The target was a putative anti-anti-sigma factor from Chthonomonas, possibly a single domain of the full protein.

Target sequence: MENTSCKLHLYLHSGIPVLTLEGEWNEGIQQQLAEAINYLLLTAHFEVVINLAKAHRLPLLDLAWWHAFETLGERLAAHYGRLEVVGNREHVRIASALRRQRLQWALTEEEAICHLRGRSQCGQSVVVRAHLMTPDNERGLQPV

Starting design, an 83-residue minibinder: GATKKELKKLRKKHRKAMRKLLKKVRKAAPPEFDQRFDLLEELVENRFAPDSKASAEDLNEDFAILNRLVAGVIADMREFAAQ

Computed backbone of the complex, before any changes:
């Protein structure tokens, strides 16, 4: 019987995929995130935002959790991309205190998008990689 | 702004309070929670270190964050015990 209501939603914000979590964190969400990143990699999206601002009960005192997120970022970096994570001030201050500064943090989704757009034109392998994903609306991608 | 002396006093106050709280709560914790307490102790030492350059606002925010984290661990301990 499922009583958790954590939802993972994928959409495009200014052409950049955003994975938004809302509700209480659980281990099933970790697998869904990994699968969503797989899908984005297969469809040539290498710059991704994960938005945790509305997520609750994140396992912030679990080093494996932090490592899993850093691993997602490393997977994108292997394709010359980057992961931006949106969180609140508490998330950022805990990450800093635990020396998890390999993750790129933003306090708003708009800020994360700005960070990526400031670099995406140089890192964008251009039309070829992106033509499988031509999302001009907020519903360009579907979660797996 | 807070003086250097006031900041030193505030850091010491928060560090002592958190060390005392963690020691008390950890005594009641099963070993499944050892990593969480190790990380909480690391947070306390990193945020309230004597050589910290944090403002009073930052120190108070970190104190509040640590208290919320401890409250969450206590809640999890209660759920664990109810299994």
């Amino acid at each position: 019987m499922e009583n958790t209501s954590c939802k993972l939603h994928l959409y495009l914000h200014s052409g950049i995929p955003v994975l938004t979590l809302e509700g209480e964190w659980n281990e099933g969400i970790q697998q869904q995130l990994a699968e969503a990143i797989n899908y984005l990699l297969l469809t040539a999206h290498f710059e991704v935002v994960i938005n945790l601002a509305k997520a609750h009960r994140l396992p912030l005192l679990d080093l494996a959790w932090w490592h899993a997120f850093e691993t997602l970022g490393e997977r994108l970096a292997a394709h010359y991309g980057r992961l931006e994570v949106v969180g609140n001030r508490e998330h950022v201050r805990i990450a800093s205190a635990l020396r998890r500064q390999r993750l790129q943090w933003a306090l708003t989704e708009e800020e994360a998008i700005c960070h990526l757009r400031g670099r995406s034109q140089c890192g964008q392998s251009v039309v070829v990689r992106a033509h499988l994903m031509t999302p001009d609306n907020e519903r360009g991608l579907q979660p797996v | 702004g807070a003086t250097k002396k006031e900041l030193k006093k505030l850091r010491k106050k928060h560090r002592k309070a958190m060390r005392k709280l963690l020691k008390k709560v950890r005594k009641a914790a099963p070993p499944e929670f050892d990593q969480r307490f190790d990380l909480l102790e690391e947070l306390v030492e990193n945020r309230f270190a004597p050589d910290s350059k944090a403002s009073a606002e930052d120190l108070n925010e970190d104190f509040a964050i640590l208290n919320r984290l401890v409250a969450g661990v206590i809640a999890d301990m209660r759920e664990f015990a109810a299994q």

The site on the target combined a hydrophobic patch (Leu61, Leu63, Ile94, Ala97 and Leu98) with charged residues, including Arg57, Arg89, Glu90 and Arg93. The binder faced it with its second and third helices. All structures and binding outcomes were computed rather than measured.

The first candidate made two replacements in the binder's second helix: leucine 39 to methionine and arginine 47 to lysine. Leu39 had rested against target Leu61, Leu63 and Leu98, while Arg47 had touched target Ala97 and hydrogen-bonded to Ser96. Together they were predicted to leave recognition about the same, and the baseline stayed. Methionine kept all three leucine contacts, and lysine bonded to the backbone of target Arg93, so both looked like workable substitutes.

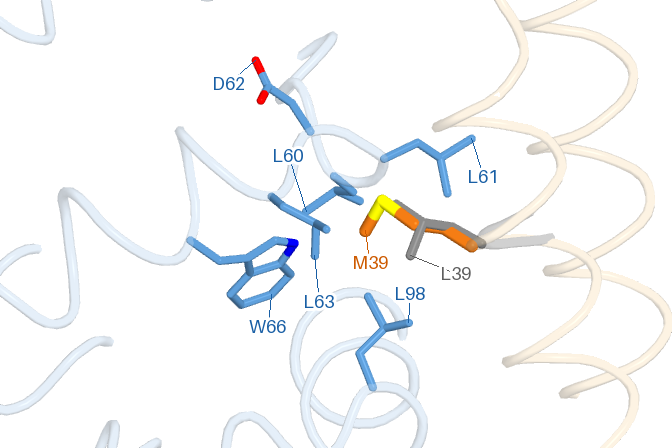
Leucine 39 to methionine near target Leu61, Leu63 and Leu98, with the old side chain gray, the new one orange and target residues blue. The close-ups each come from a single predicted structure, whose polar contacts are dashed; only those that persist from model to model count as bonds in the text.

Leucine 39 to valine shortened the side chain facing those three leucines. Compared with the baseline, it was predicted to preserve affinity, and was not adopted. Valine still reached all three, which apparently sufficed even though binder Gln35 lost its hydrogen bond to the target's Leu63 backbone.

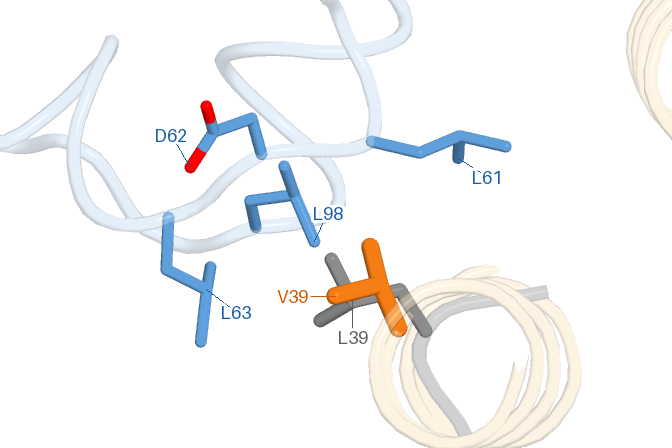
Leucine 39 to valine beside target Leu61, Leu63 and Leu98.

Next came lysine 53 to glutamate, in a binder loop with no steady target contact, and glutamate 79 to alanine, where the third helix had formed a salt bridge with target Arg57. In silico, affinity improved, and this candidate became the baseline. Neither new residue steadily touched the target. A more negative binder may have suited the arginine-rich site, but the contacts did not explain the gain, and neither replacement was tried alone.

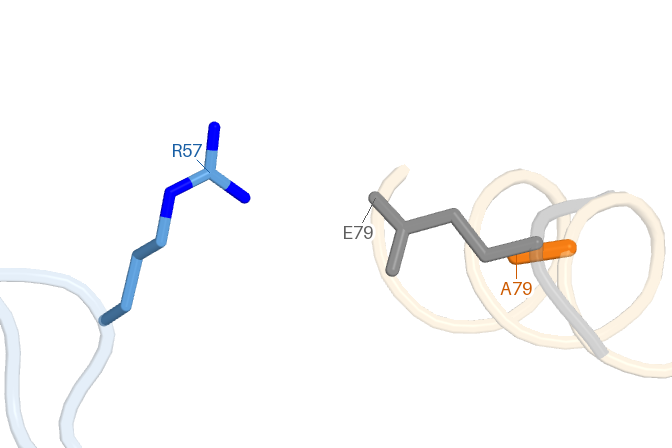
Glutamate 79 to alanine near target Arg57.

Glutamate 61 to threonine was paired with leucine 69 to isoleucine, both in the third helix. Binder Glu61 had lain against target Arg89 and Arg93, salt-bridging the former, and Leu69 had touched target Ile94. Predicted recognition deteriorated sharply. Threonine touched only Arg93, and binder Asp58 also lost its bridge to Arg89. Since isoleucine kept Ile94 and added target Leu61, the lost charge pairing was the likelier cause.

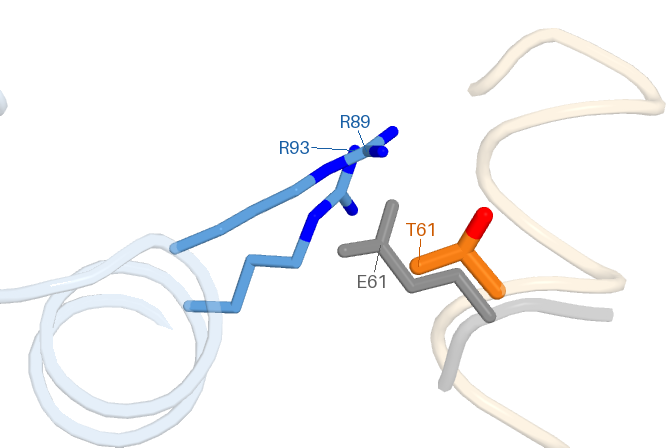
Glutamate 61 to threonine beside target Arg89 and Arg93.

Leucine 39 to glutamate altered a residue that, in this baseline, touched target Leu61, Asp62, Leu63 and Leu98. It was predicted to reduce affinity greatly. No reliable binding arrangement emerged, plausibly because a carboxylate would have been buried among leucines and next to another acid.

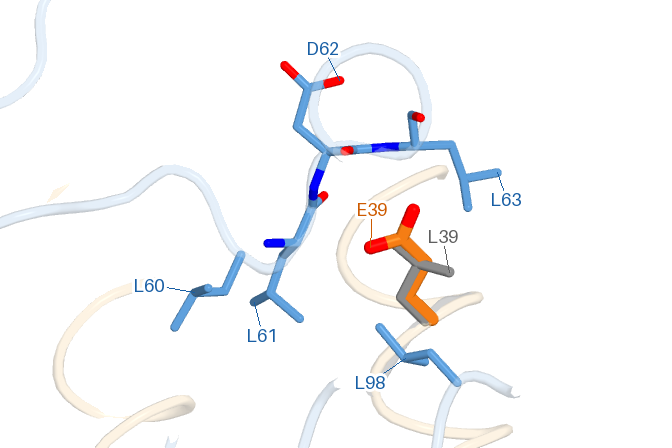
Leucine 39 to glutamate, overlaid on the earlier design's pose, near target Leu61, Asp62, Leu63 and Leu98.

Another candidate combined leucine 43 to glutamate with leucine 69 to isoleucine. Leu43, in the second helix, had packed against target Ile94, Ala97 and Leu98, and Leu69 against Ile94. Computed affinity declined steeply. The binder docked differently, with Glu43 bridging to target Arg100 and Ile69 meeting target Leu63 and Leu98. A charge on the hydrophobic patch probably disfavored the original arrangement, though its effect was not isolated.

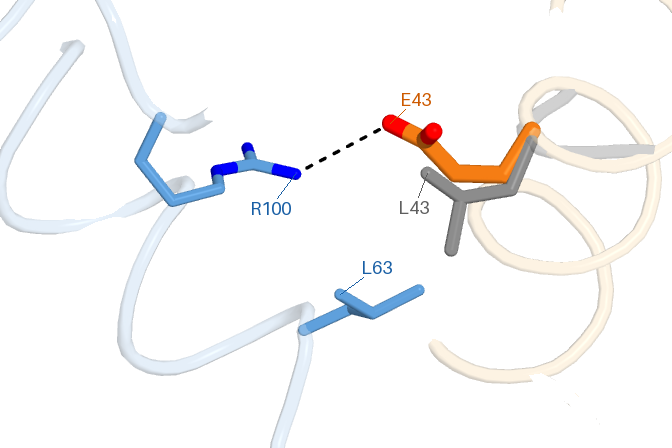
Leucine 43 to glutamate, with the old binder overlaid on the new pose, and target Leu63 and Arg100.

Glutamate 61 to aspartate and isoleucine 65 to valine each removed one carbon from the third helix. Glu61 had bridged to target Arg89, and Ile65 had covered target Glu90, Arg93 and Ile94. Modelled recognition became far poorer. Asp61 paired with Arg93 instead, Val65 no longer reached Arg93, and binder Asp58 lost its Arg89 bridge. Shorter reach at either position could have been responsible.

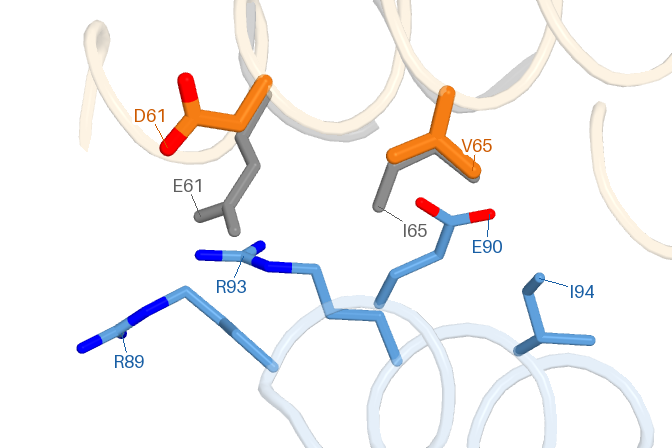
Glutamate 61 to aspartate and isoleucine 65 to valine with target Arg89, Glu90, Arg93 and Ile94.

Glutamate 61 to alanine changed only the residue lying across target Arg89 and Arg93. It was predicted to reduce affinity. Alanine merely grazed Arg93, and although binder Asp58 gained a backbone hydrogen bond with that arginine, both bridges to Arg89 disappeared. This suggested that Glu61 mattered in its own right.

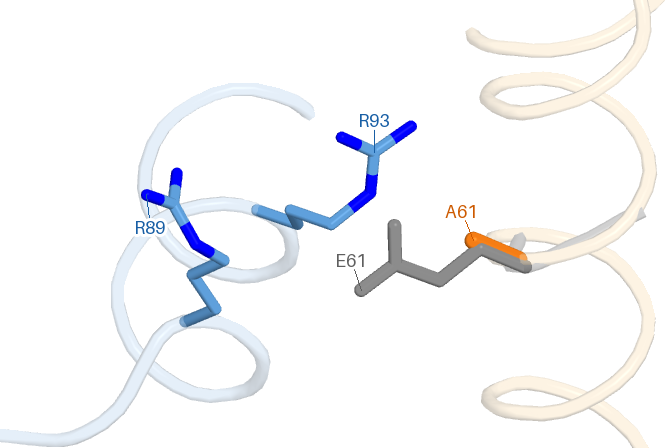
Glutamate 61 to alanine beside target Arg89 and Arg93.

Leucine 39 to alanine left a methyl group at the position that had met the target's three leucines and Asp62. In silico, affinity fell far below the baseline. Alanine touched only target Leu61, and binder Gln35 lost its hold on Leu63. Unlike valine, alanine seemed too small to fill the space.

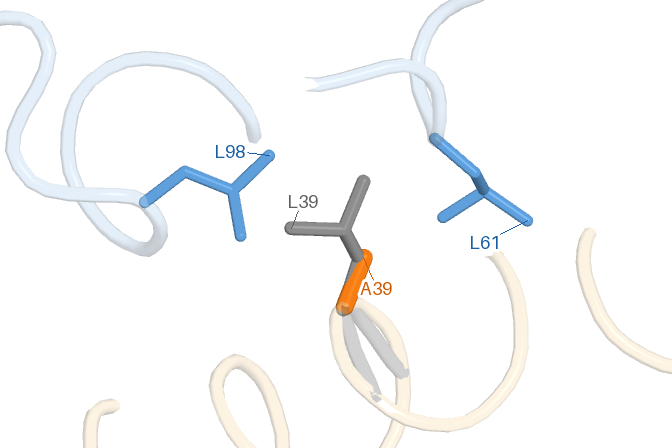
Leucine 39 to alanine, with the old binder overlaid on the new pose, near target Leu61 and Leu98.

Aspartate 58 to glutamate lengthened a third-helix acid that had bridged to both target Arg89 and Arg93. Recognition was predicted to continue essentially unaltered, and the baseline was retained. Glutamate made the same bridges, so the flexible arginines presumably accommodated either length.

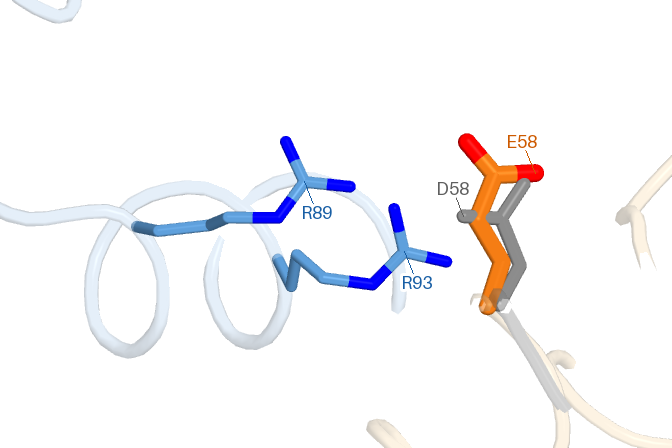
Aspartate 58 to glutamate with target Arg89 and Arg93.

Glutamate 42 to aspartate was tried with glutamate 61 to aspartate. Glu42, in the second helix, had leaned on target Leu98, and Glu61 on Arg89 and Arg93. The pair was predicted to weaken binding greatly. Asp42 had no steady contact, and Asp61 only brushed Arg93. The effects could not be separated, but keeping the charge without the length again appeared insufficient.

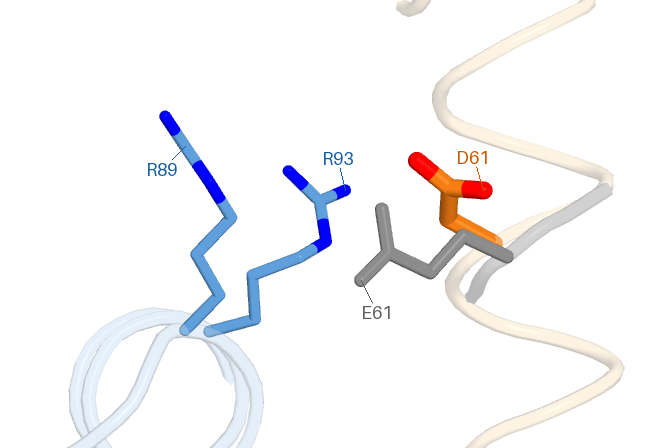
Glutamate 61 to aspartate near target Arg89 and Arg93.

Glutamine 35 to arginine replaced a second-helix residue that had rested on target Leu63 and hydrogen-bonded to its backbone. Computed affinity dropped sharply. Arginine found no steady partner, and binder Glu42 and Leu43 lost contact with target Leu98 and Ile94, respectively. Because the Val39 candidate had tolerated losing that hydrogen bond, wider disruption of packing seemed the better explanation.

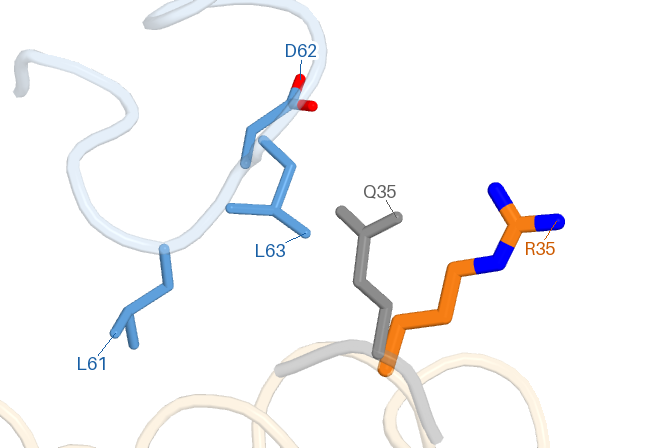
Glutamine 35 to arginine beside target Leu61, Asp62 and Leu63.

Arginine 47 to lysine returned alongside aspartate 62 to glutamate. Arg47 had touched target Ala97 and bonded to the Arg93 backbone, while binder Asp62, in the third helix, had salt-bridged Arg93. Predicted recognition deteriorated greatly. Both new residues kept those contacts, but binder Asp58 lost its bridge to target Arg89 and Glu61 its packing there. The longer acid may have crowded its neighbors, although lysine could not be excluded as a cause.

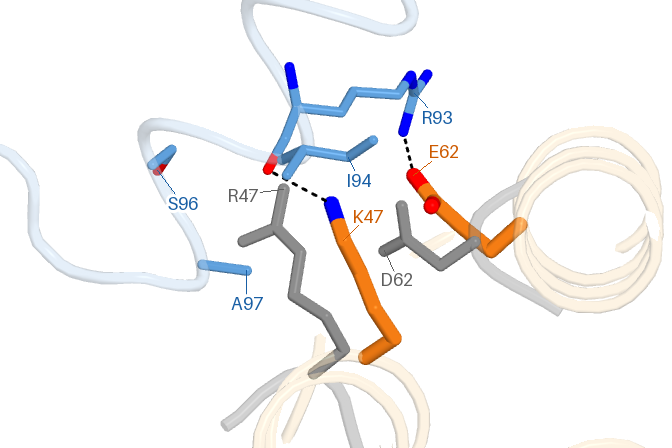
Arginine 47 to lysine and aspartate 62 to glutamate with target Arg93, Ser96 and Ala97.

Leucine 43 to methionine changed the side chain over target Ile94, Ala97 and Leu98. It was predicted to enhance affinity, and became the baseline. Methionine touched the same three residues; binder Asn46 gained contact with target Arg99, while Glu42 left Leu98 and Arg47 lost its bond to the Arg93 backbone. The flexible, unbranched chain may have fitted the patch more closely.

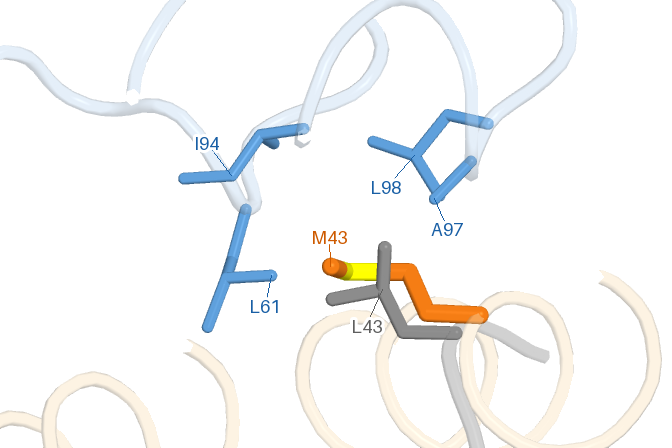
Leucine 43 to methionine among target Leu61, Ile94, Ala97 and Leu98.

Leucine 39 to phenylalanine put a ring where the binder now touched target Leu61, Asp62 and Leu98. In silico, affinity declined relative to the baseline. Phenylalanine kept those contacts and added target Leu63 and Trp66, so lost packing did not account for the result. The rigid ring was perhaps too bulky to sit comfortably.

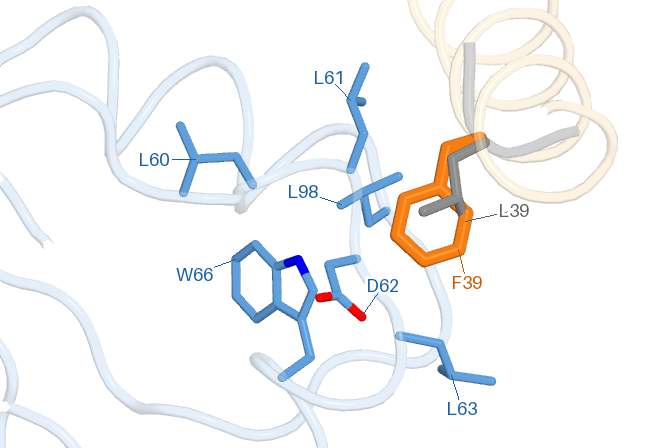
Leucine 39 to phenylalanine near target Leu61, Leu63, Trp66 and Leu98.

Glycine 1 to proline altered the binder's amino terminus, which had no steady target contact. Modelled recognition stayed about the same, and the replacement was not kept. Proline also remained clear of the target, consistent with little effect, although binder Asp58 lost its bridge to target Arg89.

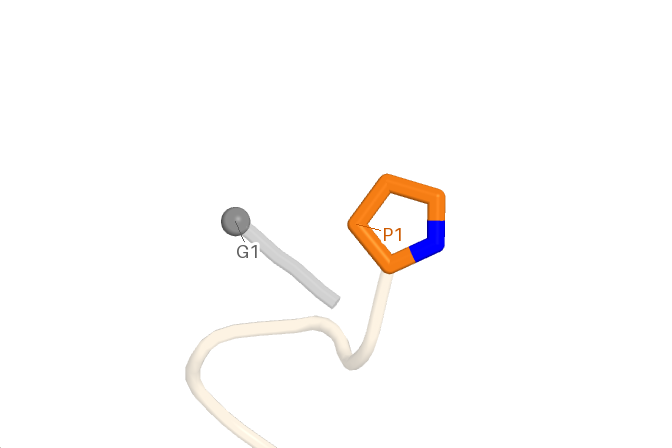
Glycine 1 to proline, with the old binder overlaid on the new pose and no target residue near enough to draw.

Methionine 43 to leucine was combined with arginine 47 to lysine. Met43 had covered target Ile94, Ala97 and Leu98, and Arg47 had touched Ala97 and bonded to Ser96. This was predicted to reduce affinity substantially. Leucine kept the same partners and lysine bonded to the target's Arg93 backbone, but binder Leu39 lost target Leu98 and Asn46 its hydrogen bond to Arg99. Undoing the methionine gain probably contributed, while lysine's share remained uncertain.

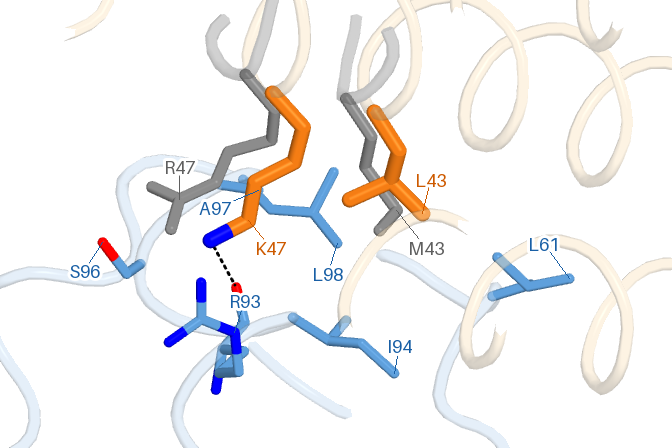
Methionine 43 to leucine and arginine 47 to lysine with target Arg93, Ile94, Ala97 and Leu98.

Arginine 47 to alanine removed a side chain that had contacted target Ser96 and Ala97 while sitting near the like-charged Arg93. Computed affinity was on par with the baseline, which stayed. Alanine made no steady contact, and binder Asp76 lost its bridge to target Arg57. Relief of charge repulsion may have offset the losses.

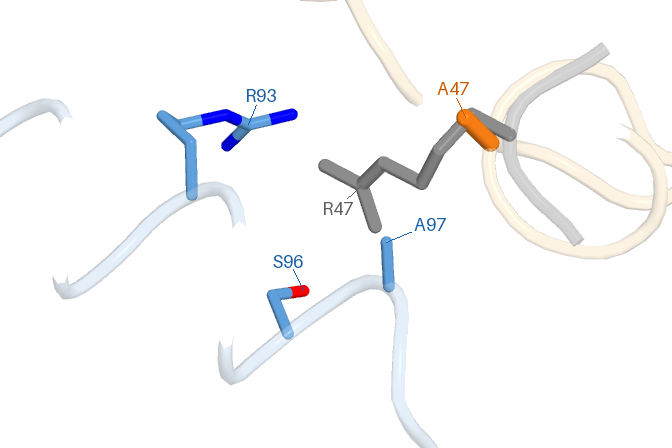
Arginine 47 to alanine near target Arg93, Ser96 and Ala97.

The best design carried lysine 53 to glutamate, glutamate 79 to alanine and leucine 43 to methionine. It was predicted to bind far better than the start, with a confidently modelled interface.

Final design: GATKKELKKLRKKHRKAMRKLLKKVRKAAPPEFDQRFDLLEEMVENRFAPDSEASAEDLNEDFAILNRLVAGVIADMRAFAAQ

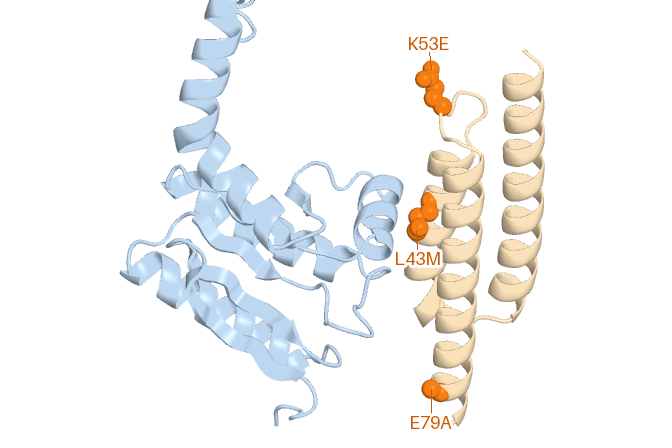
The final complex, with the target pale blue, the binder pale orange and side chains differing from the start as orange spheres.

The predictions favored a binder that covered the target's hydrophobic patch and offered acids to Arg89 and Arg93. On the second helix, that meant methionine at 43, glutamine rather than arginine at 35, and a medium-sized hydrophobic residue at 39, where alanine, phenylalanine and glutamate all fared worse. On the third, they favored glutamate at 61 and either acid at 58. Binder Asp62, Ile65 and Leu69 looked safest unchanged, though each was replaced only in combination. Arg47 appeared dispensable, and the Glu53 and Ala79 pair was worth keeping. The main things to avoid were charge on the hydrophobic patch, a shorter side chain at 61, and assuming that a conservative replacement or an extra contact would be harmless.